Side-chain swaps in a minibinder against an actinomycete protease

The target is a protease from Actinomycetes: MAPRDTFTRGTGRGSPVSVLVAGIGNVFLRDDGFGVEVARRLMRRGGLPDEAAVLDVGIRGMHLAYRLLDGCAGLLLVDTVHRDGAPGTLYRLEHDLEGTGPGAGLDGHGMDPATVLATLDGLAAVHGIDRPVDRVLVLGCEPAELDEGMGLSEVVADAVEPALVAVDEMVALLLDDTVDAGPAAALP

The starting design is a 64-residue minibinder: MLLAKMEKDGVVYELDRKSSGRVALWVTLPKGKRPSPALTEEAFAFARRNGVPPPTNPPIYRIH

Predicted starting complex, target first:
Amino acid sequence: MAPRDTFTRGTGRGSPVSVLVAGIGNVFLRDDGFGVEVARRLMRRGGLPDEAAVLDVGIRGMHLAYRLLDGCAGLLLVDTVHRDGAPGTLYRLEHDLEGTGPGAGLDGHGMDPATVLATLDGLAAVHGIDRPVDRVLVLGCEPAELDEGMGLSEVVADAVEPALVAVDEMVALLLDDTVDAGPAAALP
Amino acid sequence: MLLAKMEKDGVVYELDRKSSGRVALWVTLPKGKRPSPALTEEAFAFARRNGVPPPTNPPIYRIH
């Protein structure tokens, strides 16, 4: 009994995984479970490229940091964000690896990407790993309800299907970056 | 390949063609500015002016 990763493509069966999609949030705080719901939907649906894997992280930030030590070219975090928009609004963001990122958008109740990435930097230094992640994107959803309880509000639940489309698109962009560097932050 | 770049009110808009042929739309915000529907609409107009027909994927925002 050693189920490791039902979302991992496994070694030797295809291209190495270079993009990781991580579902973030606390499913016991209503809409804060958005990222986890999206990750679970992706796992059931399948269909991401062989070079991409999905991880249901929840609030286990250290688990994510250790997984990232294996390296990945691109990381897509799916989570709630607070950008003062209408509930259910989806945002596509890039996290700035060279400076202060959008930490205000990923709230401190669960996992903060800046905190996870700082932990990862510390672990990578101890293990002699220079750059464990090349690019981080965030798919964020504005929450409506964050009270204790399970299940998404209607407006956030309605954003899940568009979020699956967004994930497909953002994964494709991250994979393109492994072939060709964009003019953006990767090639100053 | 960078197809086009525009700066307006401190916001930088970029269209980038990936080797796959896919076009990415990037919006870089100055410190303190947040994504908004108005900025997204401007990014789409920028893409249309440069021959990327709608509907395009929503922009990816780079924020400080």

All structures and binding effects here are predictions drawn from modelled interfaces, not measurements.

The first candidate is R34K. In the starting design, R34 sits in a binder loop, where it rests against the target's D84 and forms a salt bridge with it. Predicted binding is improved, and this candidate becomes the parent, the design on which further swaps are made. K34 keeps the salt bridge and now packs against the target's R83. Lysine offers the same charge with a smaller tip, which may fit more easily beside a target arginine.

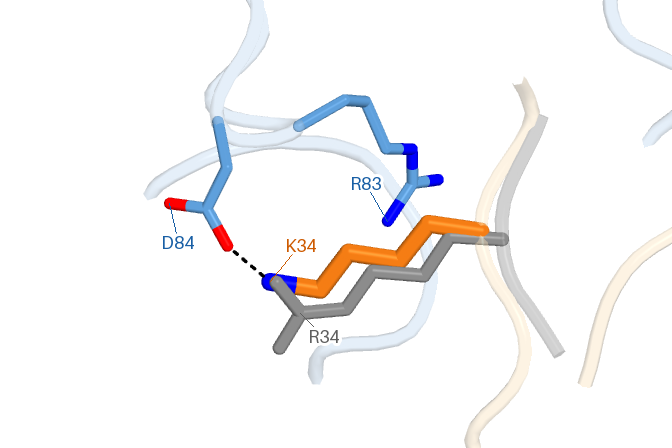
R34K is shown with the target's R83 and D84, with the old side chain in gray, the new one in orange and target residues in blue. These views use one predicted model apiece and draw its polar contacts as dashes; the text counts only contacts that most of the models share.

P58I replaces a loop proline that lies against the target's R92. Predicted affinity is essentially unchanged, so the parent stays. I58 only grazes R92 and the target's E169, which suggests that neither the proline ring nor its close contact with R92 is essential.

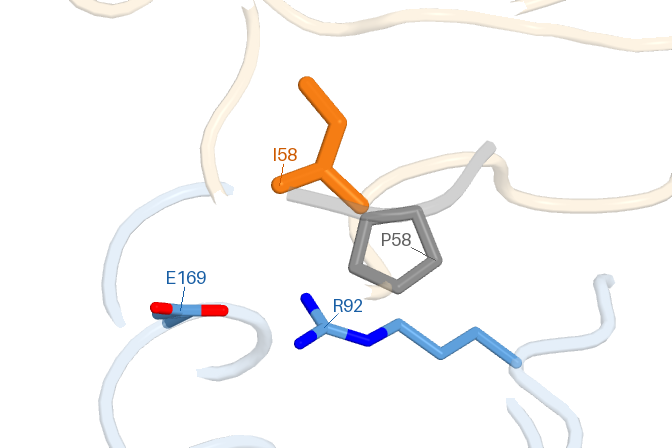
P58I is shown with the target's R92 and E169.

S20N changes a loop serine that hydrogen-bonds to D176, on a target helix. The result is a large predicted loss, and the model cannot place the binder reliably. Asparagine can also donate a hydrogen bond, so polarity alone seems insufficient. The loop may need the short reach of the serine hydroxyl.

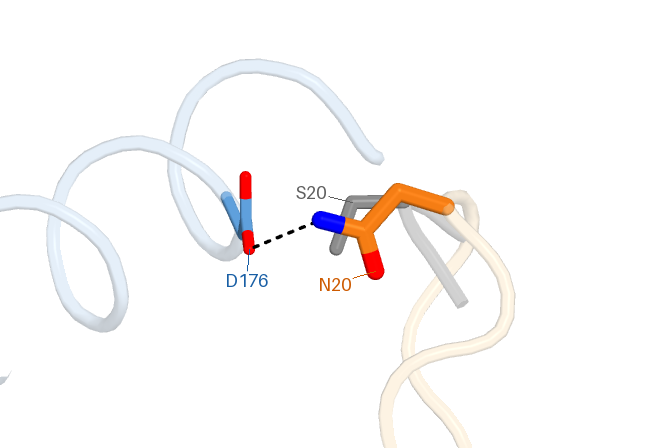
S20N is shown with the target's D176.

I60L acts on the binder's fourth strand, where I60 packs against the target's R92, L93 and L137. This candidate is expected to be a much weaker binder, and its docking is uncertain. The two side chains are equal in size, so shape is the likely issue. Isoleucine branches next to the backbone, which suits a strand, while leucine carries its bulk farther out.

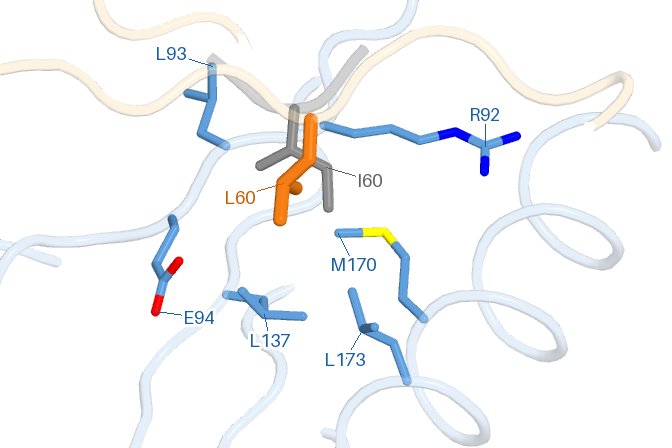
I60L is shown with the target's R92, L93, E94, L137, M170 and L173.

R22H alters the binder's third strand, where R22 forms a salt bridge with the target's D176. Predicted binding is reduced, and no dependable arrangement of the complex emerges. Histidine is mostly uncharged at neutral pH, and its rigid ring may be unable to present a hydrogen-bond donor where the aspartate needs one.

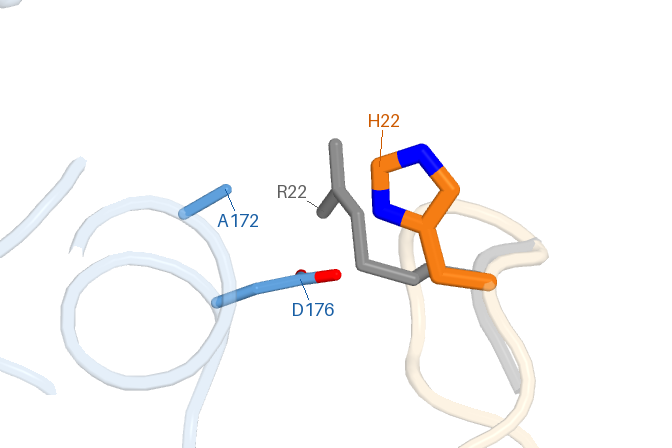
R22H is shown with the target's A172 and D176.

R22W puts tryptophan in place of the same arginine, the salt-bridge partner of the target's D176. Predicted affinity decreases sharply. The binder's position is again unresolved, so there are no trustworthy new contacts to read. A bulky, mostly nonpolar ring plausibly crowds the helix while serving its carboxylate poorly.

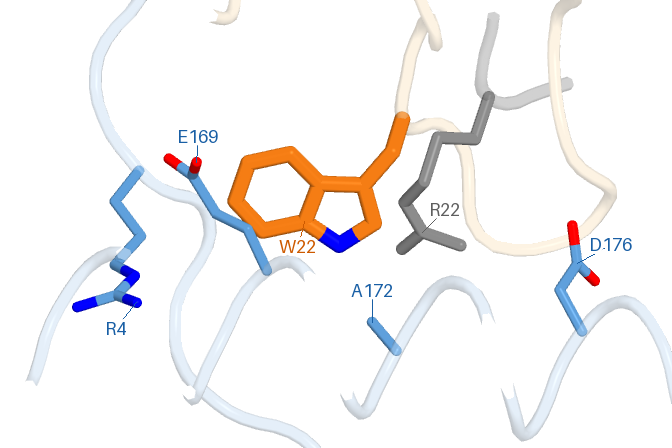
R22W is shown with the target's R4, E169, A172 and D176.

P58L returns to the loop proline that leans on the target's R92. The candidate scores about level with the parent and is not kept. L58 packs against R92 much as proline does. With proline, isoleucine and leucine all giving similar predictions, this position appears tolerant of nonpolar shape.

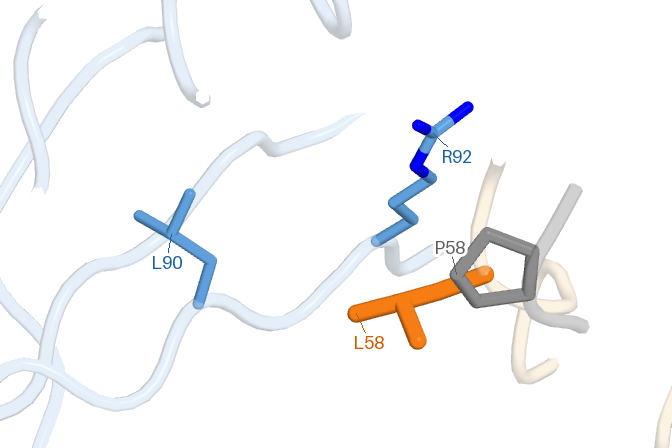
P58L is shown with the target's L90 and R92.

S20P removes the serine that hydrogen-bonds to the target's D176. Predicted binding is greatly reduced, and the model settles on no credible binding mode. Proline has neither a hydroxyl nor a backbone NH, and it restricts the shape of the loop. Taken with the asparagine result, this suggests a need for a small donor in a precise position.

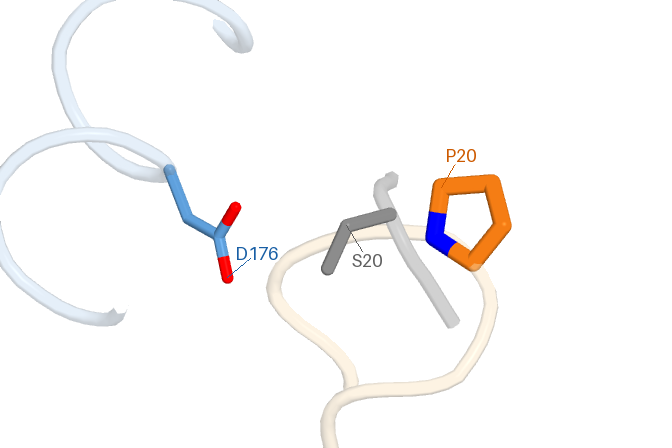
S20P is shown laid onto the parent's pose, with the target's D176.

Y61A trims a tyrosine in the binder's fourth strand whose backbone hydrogen-bonds to the backbone of the target's R92 and E94, pairing the strands of the two proteins. The candidate scores far below the parent, with no reliable placement on the target. Alanine could make the same backbone bonds, so these contacts do not explain the loss. Tyrosine favors a strand conformation more than alanine does, and may help hold this edge in shape.

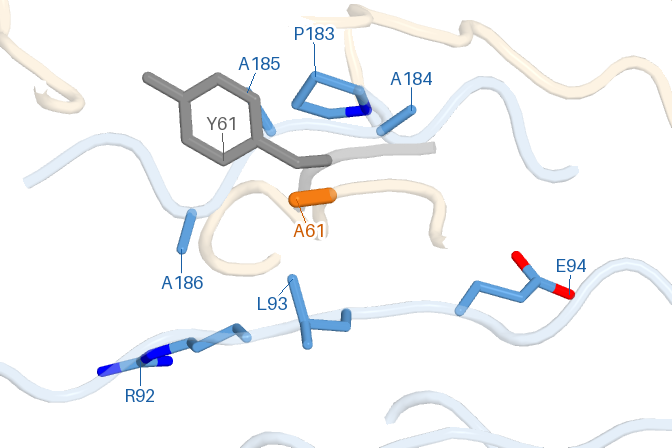
Y61A is shown with the target's R92, L93, E94, P183, A184, A185 and A186.

R22S exchanges the arginine that bridges to the target's D176 for a small polar residue. There is no appreciable change in predicted affinity, and the parent is retained. S22 hydrogen-bonds to D176. Elsewhere, the binder's I60 takes up packing on the target's L173 as the binder's A24 loses it, and the binder's K18 no longer lies near the like-charged R135 of the target. Positive charge is therefore apparently optional at position 22. All the variants here fit the idea that D176 needs a well-placed donor, which a flexible or small side chain supplies more readily than a ring.

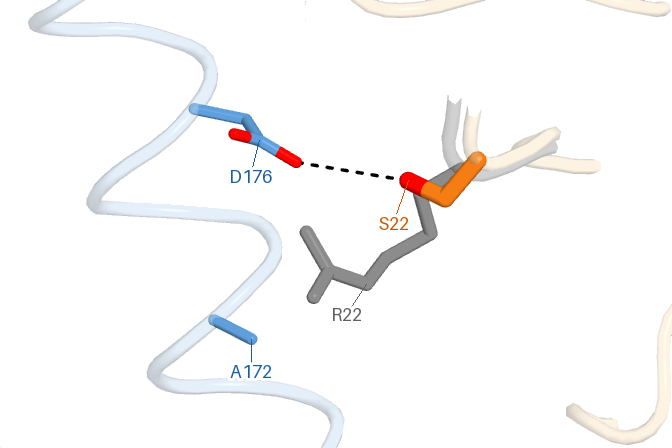
R22S is shown with the target's A172 and D176.

S19Y changes a loop serine that hydrogen-bonds to the target's D180 through both its backbone and its side chain. The candidate is expected to bind more weakly, and the modelled complex is too uncertain to interpret. Tyrosine keeps a hydroxyl but holds it far from the backbone, so it probably cannot reproduce this compact grip.

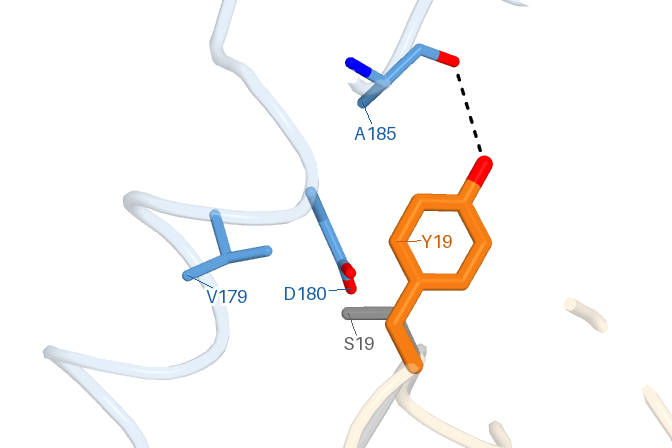
S19Y is shown with the target's V179, D180 and A185.

R62K is a swap in the binder's fourth strand. R62 packs against the target's E94 and forms a salt bridge with it, but also sits near the target's positive R135. Predicted binding is about the same, so the swap is set aside. K62 still lies against E94, without either the salt bridge or the close approach to R135. The lost attraction and the relieved repulsion may roughly cancel.

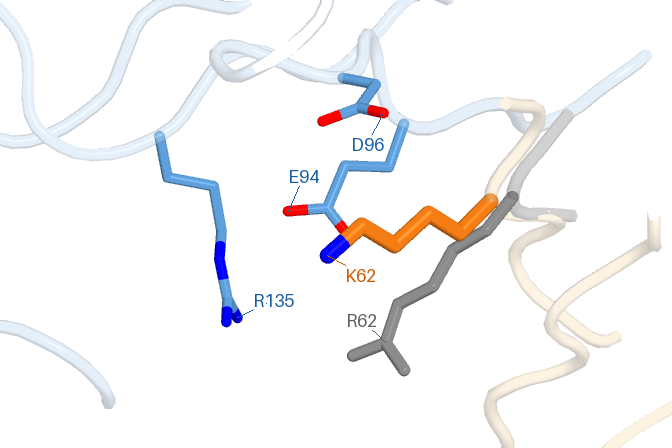
R62K is shown with the target's E94, D96 and R135.

W26F shrinks an aromatic residue in the binder's third strand. In the parent, W26 packs against the target's E94 and L173. Predicted affinity increases markedly, and this candidate, carrying R34K + W26F, is the new parent. F26 makes only glancing contact with the target's E94 and R135, so added contact does not account for the gain. One possibility is that the smaller ring lets the neighboring strands settle better against the target.

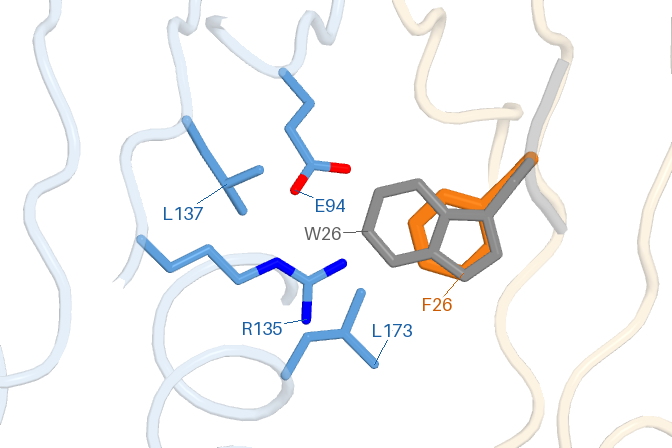
W26F is shown with the target's E94, R135, L137 and L173.

T56D introduces a negative charge at a binder loop position that has no consistent contact with the target. The outcome is a predicted loss, and the parent stands. D56 just brushes the target's E169, while the binder's N57 loses its packing on E169 and the binder's I60 loses its packing on the target's E94. Repulsion between the carboxylates of D56 and E169 may push the loop away and disturb the adjoining strand.

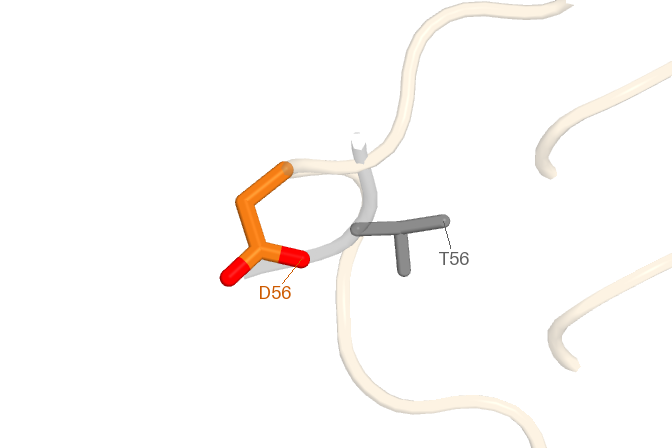
T56D is shown alone, with no target residue near enough to be drawn.

I63E replaces a loop isoleucine just past the binder's fourth strand, where it packs against the target's L93. The candidate scores far above the parent and takes its place. E63 lies along the target's R83 and forms a salt bridge with it, and the binder's K34 regains packing on R83, a contact absent from the immediate parent. The glutamate probably offsets the arginine's charge, making it an easier neighbor for the lysine, and this seems to outweigh the lost nonpolar contact.

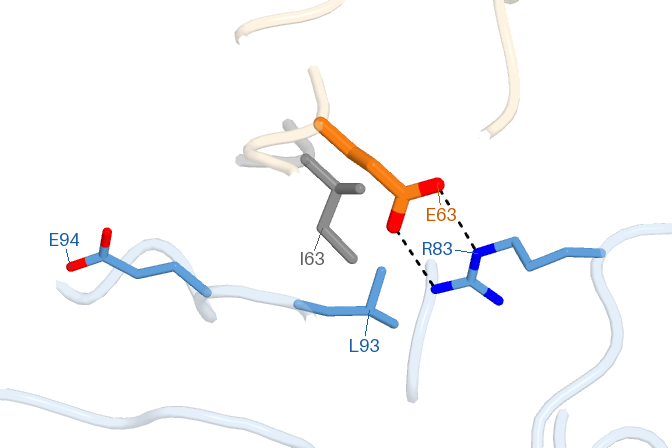
I63E is shown with the target's R83, L93 and E94.

The best design overall carries R34K + W26F + I63E. Its interface is modelled with confidence, and it is expected to be a much stronger binder than the starting design.

Its sequence is: MLLAKMEKDGVVYELDRKSSGRVALFVTLPKGKKPSPALTEEAFAFARRNGVPPPTNPPIYREH

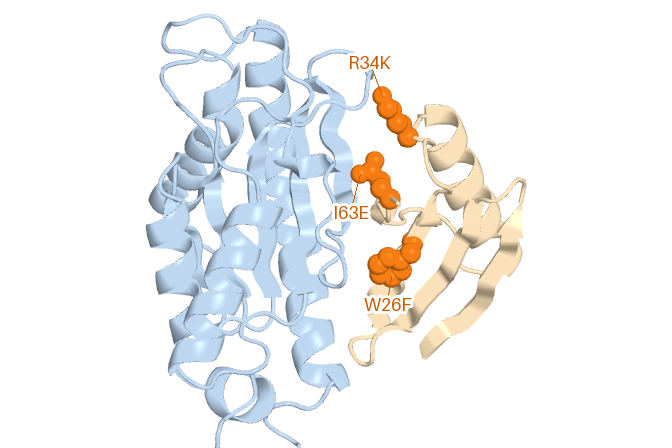
The whole final complex is shown with the target in pale blue, the binder in pale orange and the side chains that differ from the start as orange spheres.

For this target, the predictions favor a binder that pairs a strand with the backbone of the target's R92 and E94. On that binder strand, Y61 is preferred to alanine, and I60 is preferred to leucine for packing against the target's L93, L137 and L173. Nearby, binder position 26 does better with phenylalanine than with tryptophan.

Along the target's acidic helix, the predictions favor well-placed hydrogen-bond donors: the binder's S19 for D180, and S20 with either arginine or serine at position 22 for D176. The binder's K18 also bridges to the target's D177, though no swap tests it. At the target's R83 and D84 loop, they favor complementary charges, with glutamate at binder position 63 and lysine at 34.

Binder position 58 tolerates several nonpolar side chains, and 62 accepts arginine or lysine. The predictions argue against larger or more rigid replacements for the serines at 19 and 20, aromatic rings at 22, and an acidic residue at 56, where it approaches the target's E169.